The target was acylphosphatase from Fusobacterium: MKTYHYIVSGKVQGVGYRFCVGYKLKKLEMRGIIRNLDSGDVEIYLQGEEKKIKDCERYIKLGSPYGKVSNIKKEIVDIKEFSKFNIEY

The starting binder was an antibody Fv: VH: QVQLQESGPGLVKPSETLSLTCTVSGFSISKSGLHWVRQAPGKGLEWLGVIFYQDMTFYNTPFTSRLTISVDTSKNQFSLKLSSVTAADTAVYYCARGTSAGFAHWGQGTLVTVSS VL: EIVLTQSPDFQSVTPKEKVTITCRASQSVRNFLHWYQQKPDQSPKLLIKHANQLESGIPSRFSGSGSGTDFTLTINSLEAEDAATYYCQQMYDFPLTFGQGTKLEIK

Modelled complex:
């Protein structure tokens, strides 16, 4: 199973980013995890239908009303399958 | 220039639905995070929930089954409905606009009493 | 959920003295910690944002410090108008939470 891995930089902590993005990714029926990193970045592991990935990436870039995404690092990794989308610390 | 004002009934009967409206001006309601906070008499501040982008809601855990926050952009309003109220829901209810730097803009608050 | 514990709950203070209020978070909130002042029958008023940044229009006798889990609000020379209840609030993670409040009275 392909897993998309994103590291999102910018004003992305303390601004509702994980909630707004996680809400949309759950609504698109994706699986994975979104969490804050000690660096100030946000980390996302994303699994699901390949045709929905571009829509997901639009929401990852949009973020929240109070935040600002300045950079996104993307890679494909091979990790175990998630059963749902989780918003974590 | 940013203004928020709560309105709604000051008295609600137990088991009924508390319904409040916040009328806003001076900012884009559709691009804002819009919060409700309450304060029971003599008690501290309790965050109830937020709506982002007109349709993304997040509610504090105790309220997930009873709370609805919604937006009416045509009226520059957002609203709170809290179902199945009890005396424990008696409080001053505030609407607030959130930013990355906290809540700089609050309504004046409206007291809602839950009483037979 | 992140619990914020303030200390003290209540303090009776003399004008011109220094007042220190602490806020301890149950886990790190980095610098996403804000302080509010609330006078009786009024809405909360933002004092300090991001732990240590004074909000526009707030007197310079107010200051904030700390990061992570331990935060302090300081009033360097208390004035009678500073009698109020003070709240810390974190915006690091949802649900958003407030401290239980610290009430200052003038003696």

The site comprised a target loop from Gln13 to Gly16, a helical face from Arg18 to Lys27 and the segment from Leu62 to Tyr66, together with Asn36, Asp38, Gly40 and Tyr89. Binder residues carry H: for the heavy chain or L: for the light chain, target residues have no prefix, and numbering is sequential along each chain. Nothing was measured in the laboratory: both the structures and the outcomes were computed.

In trial 1, L:F94V in CDR-L3 left predicted affinity about the same. Valine rested against target Phe19 as phenylalanine had, so a smaller hydrophobic group appeared sufficient in this setting. The starting design remained the running best.

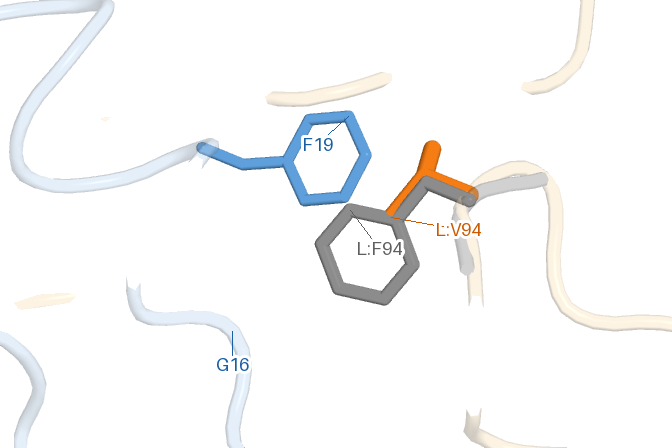
L:F94V beside target Gly16 and Phe19, with the old side chain gray, the new one orange and target residues blue. The close-ups each come from a single predicted structure, whose polar contacts are dashed; the text goes by what most predictions agree on, which may be fewer bonds.

Trial 2, L:F32S in CDR-L1, performed comparably in silico and was not kept. The ring had covered target Gln13 and Gly14, whereas serine only grazed Gly14, and L:Tyr92 stopped packing against Asn36. New contacts from H:Ser100 and L:Met91 to Tyr66 may have offset these losses.

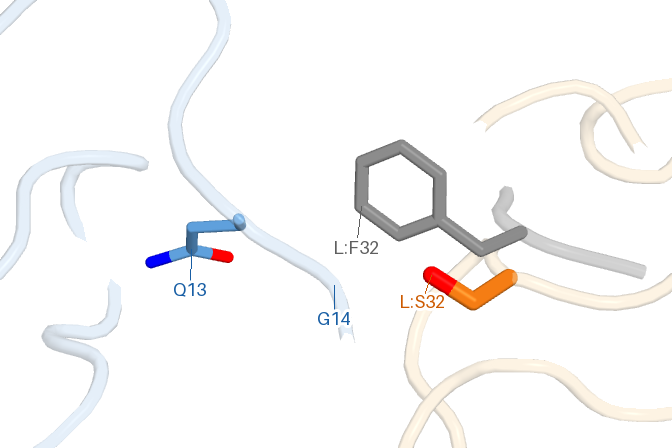
L:F32S with target Gln13 and Gly14.

For H:Y53H in CDR-H2, trial 3, the calculation had no clear preference, and tyrosine stayed. It had spanned target Leu62, Ser64 and Pro65, of which the smaller histidine retained only Pro65. Again H:Ser100 gained Tyr66 while L:Tyr92 lost its packing on Asn36.

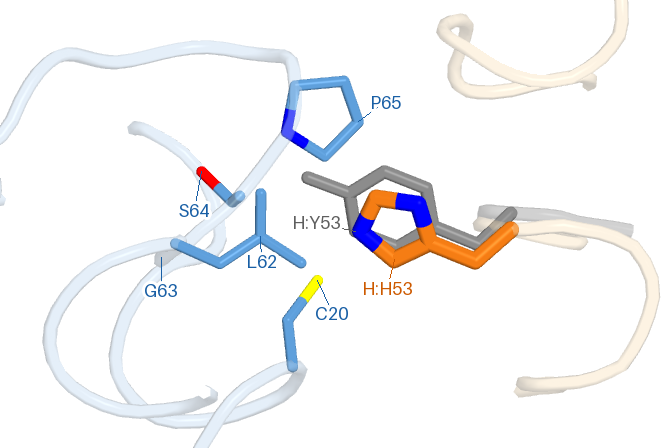
H:Y53H near target Cys20 and Leu62 to Pro65.

Trial 4 introduced H:T99V in CDR-H3, with essentially no change in predicted affinity. Both side chains merely brushed target Tyr66, which suggested a peripheral position. H:Tyr53 gained a hydrogen bond to the Ser64 backbone without evident benefit, and the edit was dropped.

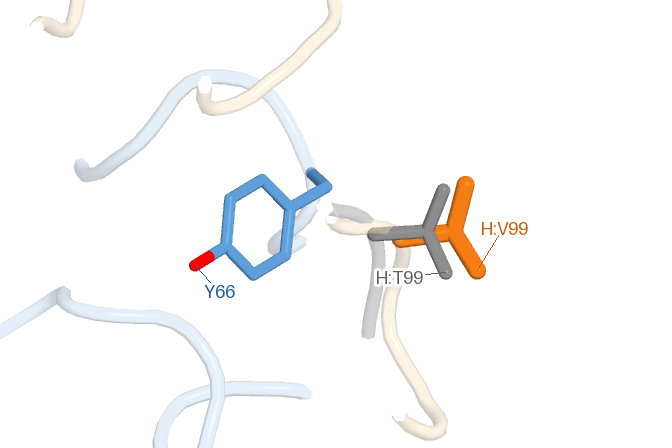
H:T99V next to target Tyr66.

In trial 5, H:G98A in CDR-H3 outperformed the starting design in silico and became the running best. Glycine had met target Tyr66 through a backbone hydrogen bond, while alanine packed against that residue. The added methyl group probably supplied useful nonpolar contact with the aromatic side chain, and may also have stiffened the loop.

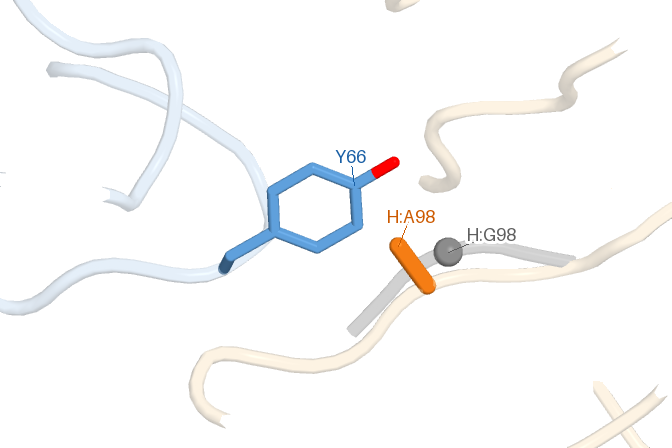
H:G98A next to target Tyr66.

Trial 6, H:F52R in CDR-H2, was strongly disfavored by the calculation and discarded. Phenylalanine had nestled among target Cys20, Pro65 and Tyr66. The variant could not be placed reliably on the target, so its contacts were unknown, but a long, positively charged side chain plausibly suited this largely nonpolar patch poorly.

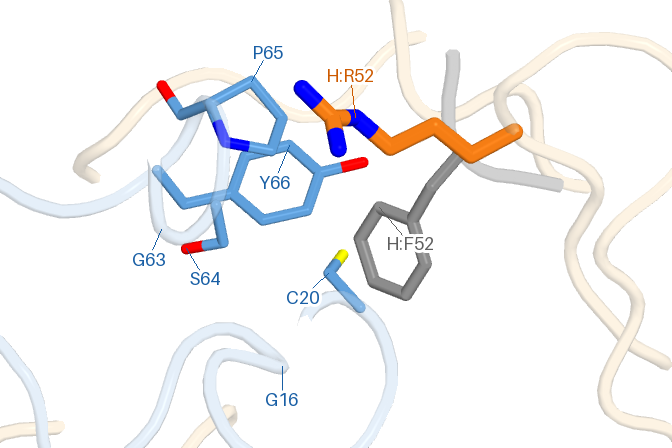
H:F52R among target Gly16, Cys20 and Gly63 to Tyr66.

Predicted affinity was higher with H:D55E in CDR-H2, trial 7, and the edit was carried forward. Glutamate preserved aspartate's backbone hydrogen bond to target Tyr23, added packing against that residue and formed salt bridges with Lys24 and Lys27. Because the charge was unchanged, the gain probably came from the reach of the extra methylene. It apparently outweighed the loss of a hydrogen bond from H:Tyr53 to the Gly63 backbone and of contact between H:Phe58 and Tyr23.

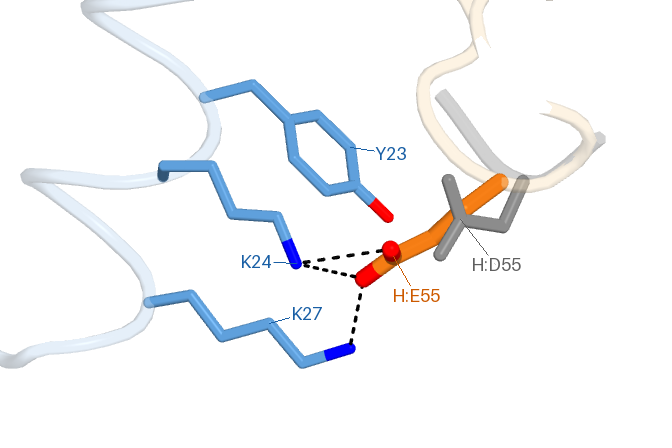
H:D55E with target Tyr23, Lys24 and Lys27.

Trial 8 placed L:Y92K in CDR-L3 and underperformed the running best in silico. Tyrosine had hydrogen-bonded to target Asn36 and lain against both Asn36 and Tyr89. Lysine retained only the backbone hydrogen bond to Arg18, suggesting that a flexible chain could not replace the broad ring and its hydroxyl. Tyrosine was kept.

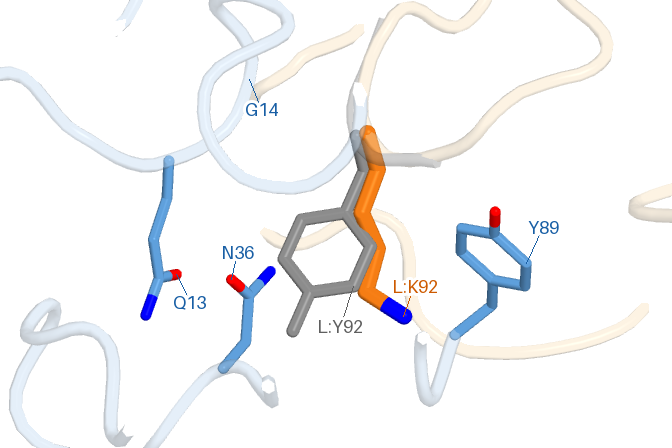
L:Y92K with target Gln13, Gly14, Asn36 and Tyr89.

Trial 9 combined H:F52E with the reversion H:A98G; predicted affinity was much lower, and neither was adopted. H:Glu52 lay against target Phe19, Cys20 and Tyr66 and hydrogen-bonded to Tyr66, but gave up Pro65. H:Gly98 scarcely reached Tyr66, although H:Ser100 gained contact there. Removing the helpful alanine probably contributed, but the two effects could not be separated.

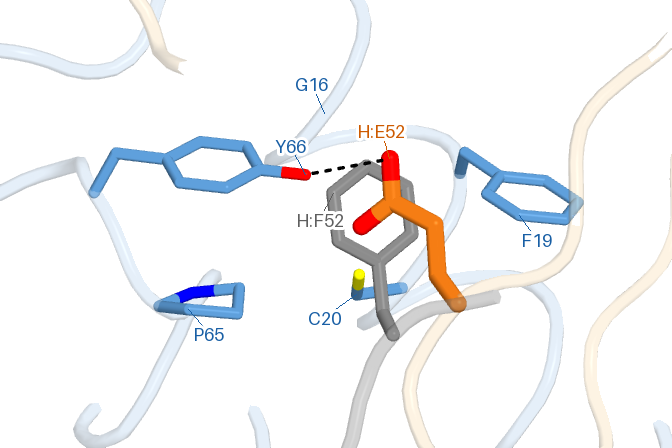
H:F52E among target Gly16, Phe19, Cys20, Pro65 and Tyr66.

In trial 10, H:S32L in CDR-H1 and L:Y92V were together disfavored by the calculation and set aside. Serine had only skimmed target Pro65, whereas leucine packed against Tyr66, and H:Phe58 regained Tyr23. Valine kept the backbone bond to Arg18 and the contact with Tyr89 but lost Asn36 entirely. This echoed trial 8, though a cost from the leucine could not be excluded.

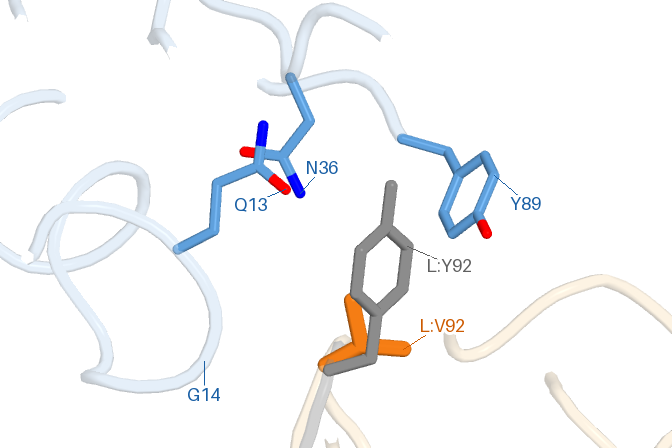
L:Y92V with target Gln13, Gly14, Asn36 and Tyr89.

Trial 11 paired L:D93N with L:F94Y in CDR-L3, outperformed the running best in silico and replaced it. Asparagine exchanged the salt bridge to target Arg18 for a hydrogen bond while staying against Tyr89. Tyrosine maintained contact with Phe19 and extended to Gly16. A negative charge opposite Arg18 thus seemed dispensable, although this trial alone could not credit either edit.

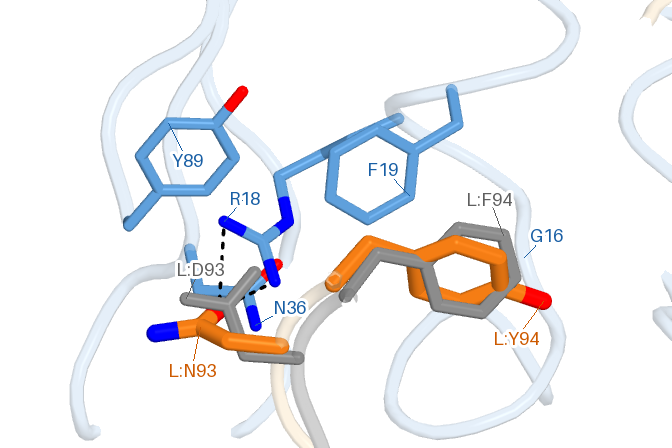
L:D93N and L:F94Y with target Gly16, Arg18, Phe19, Asn36 and Tyr89.

Trial 12, L:R30S in CDR-L1, was neither favored nor disfavored by the calculation, so arginine remained. Its hydrogen bond to target Gln13 disappeared in the variant, and serine found no lasting partner. That bond apparently contributed little, as is common when water can substitute for a polar contact.

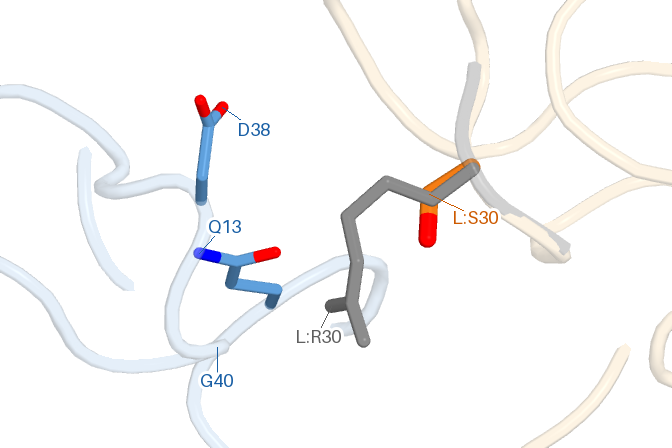
L:R30S near target Gln13, Asp38 and Gly40.

In trial 13, H:F52E was combined with L:M91R in CDR-L3; predicted affinity was higher, and both entered the running best. Methionine had hardly met target Gly14, whereas arginine lay along Gly14 and Val15. H:Glu52 kept Cys20 and Pro65 but traded Tyr66 for Phe19, which H:Met56 now also touched. Tyr66 changed partners, losing H:Gly33 and H:Ala98 and gaining both packing and a hydrogen bond from H:Arg97. The contrast with trial 9 suggested that the effect of glutamate depended on its surroundings, or that L:Arg91 more than paid for it. Neither edit was tested alone.

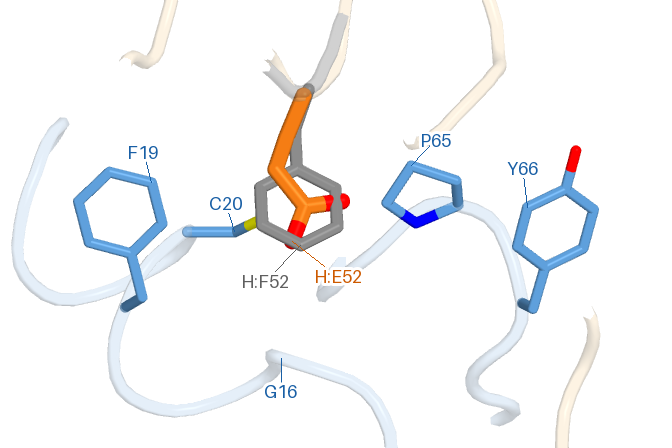
H:F52E with target Gly16, Phe19, Cys20, Pro65 and Tyr66.

The reversion L:Y94F, trial 14, underperformed in silico and was rejected. In the running best, tyrosine touched both target Phe19 and Tyr89. Phenylalanine held only Phe19, and L:Arg91 also lost Val15. This isolated the hydroxyl as useful in this design, perhaps because it lengthened the side chain's reach and helped seat CDR-L3.

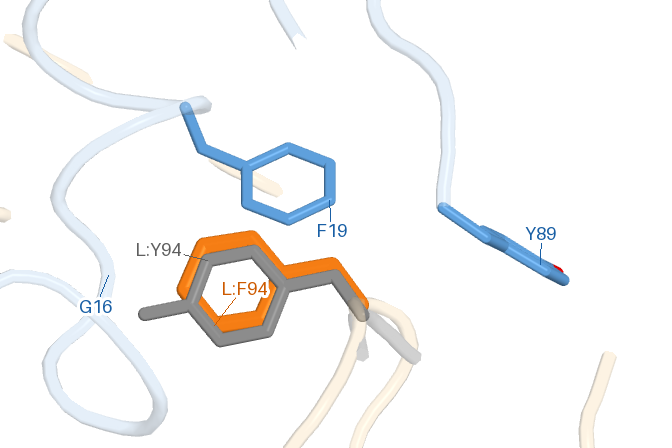
L:Y94F beside target Gly16, Phe19 and Tyr89.

With H:E52R in trial 15, predicted affinity was far lower, and the running best stood. Glutamate had fitted against target Phe19, Cys20 and Pro65, while the arginine variant gave no dependable binding arrangement. Arginine had now fared badly in place of both an aromatic and an acidic residue, pointing to its length or positive charge as the likely problem.

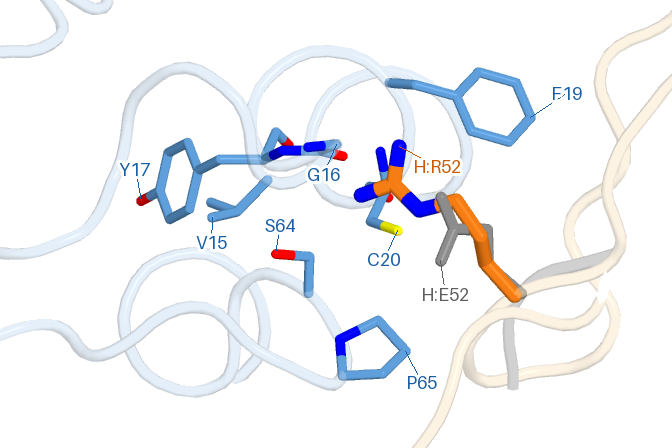
H:E52R laid onto the earlier design's pose, with target residues including Phe19, Cys20 and Pro65.

Trial 16 joined H:E52Y to L:F32N, a pair that the calculation strongly disfavored and that was not retained. Tyrosine touched target Phe19, Cys20 and Pro65, just as glutamate had. Asparagine kept Gly14 but lost Gln13, and H:Tyr53 lost its hydrogen bond to the Ser64 backbone. These modest changes did not explain so large a drop, particularly as removing the L:Phe32 ring had been tolerated in trial 2.

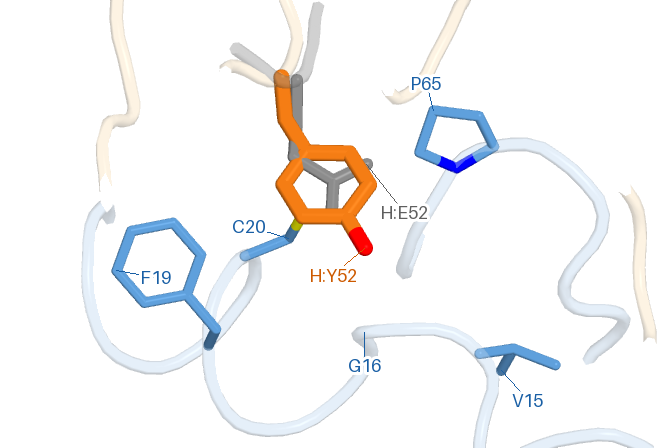
H:E52Y among target Val15, Gly16, Phe19, Cys20 and Pro65.

In trial 17, L:Y94V underperformed by a wide margin in silico and was discarded. Tyrosine had bridged target Phe19 and Tyr89, while the valine complex was too uncertain for contacts to be assigned. Valine had been harmless here in trial 1, so the intervening edits had probably made the interface more dependent on a large side chain at this position.

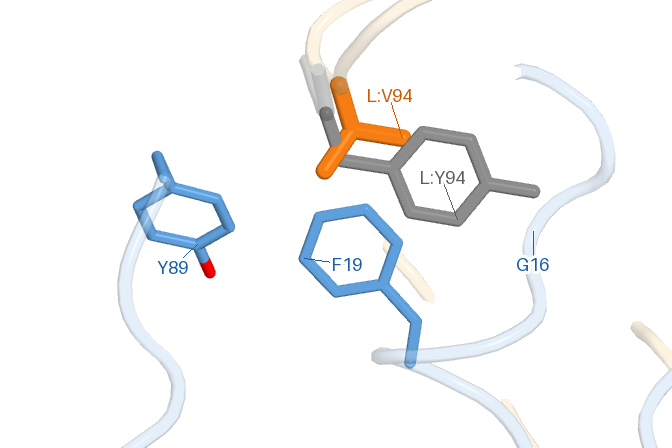
L:Y94V beside target Gly16, Phe19 and Tyr89.

The overall best design came from trial 13 and carried H:F52E, H:D55E, H:G98A, L:M91R, L:D93N and L:F94Y. It far outperformed the start in silico, and its interface was predicted with confidence.

Its sequence was: VH: QVQLQESGPGLVKPSETLSLTCTVSGFSISKSGLHWVRQAPGKGLEWLGVIEYQEMTFYNTPFTSRLTISVDTSKNQFSLKLSSVTAADTAVYYCARATSAGFAHWGQGTLVTVSS VL: EIVLTQSPDFQSVTPKEKVTITCRASQSVRNFLHWYQQKPDQSPKLLIKHANQLESGIPSRFSGSGSGTDFTLTINSLEAEDAATYYCQQRYNYPLTFGQGTKLEIK

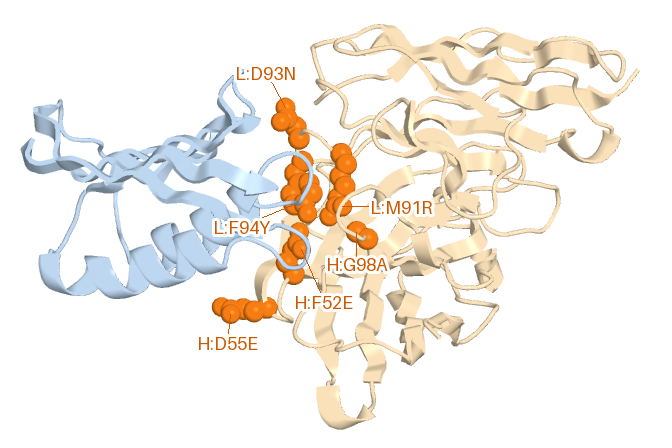
The whole final complex, with the target pale blue, the binder pale orange and side chains that differ from the start as orange spheres.

On the heavy chain, the predictions favored an acid long enough to reach target Lys24 and Lys27, supplied by H:Glu55, alongside H:Met56 and H:Phe58 against the helix and H:Tyr53 across Leu62, Ser64 and Pro65. H:Ala98 was preferred to glycine when it met Tyr66, although H:Arg97 and H:Ser100 ultimately covered that residue. H:Glu52, facing Phe19, Cys20 and Pro65, was favored only in company with L:Arg91 against Gly14 and Val15.

On the light chain, the predictions favored hydroxyl-bearing rings, L:Tyr92 at Asn36 and L:Tyr94 between Phe19 and Tyr89, with neutral L:Asn93 sufficient opposite Arg18. L:Arg30, L:Phe32, H:Tyr53 and H:Thr99 each tolerated the single edit tried. The calculation argued against arginine in place of H:Glu52, the pairing of H:Tyr52 with L:Asn32, lysine and possibly valine in place of L:Tyr92, and trimming L:Tyr94 once the other edits were present.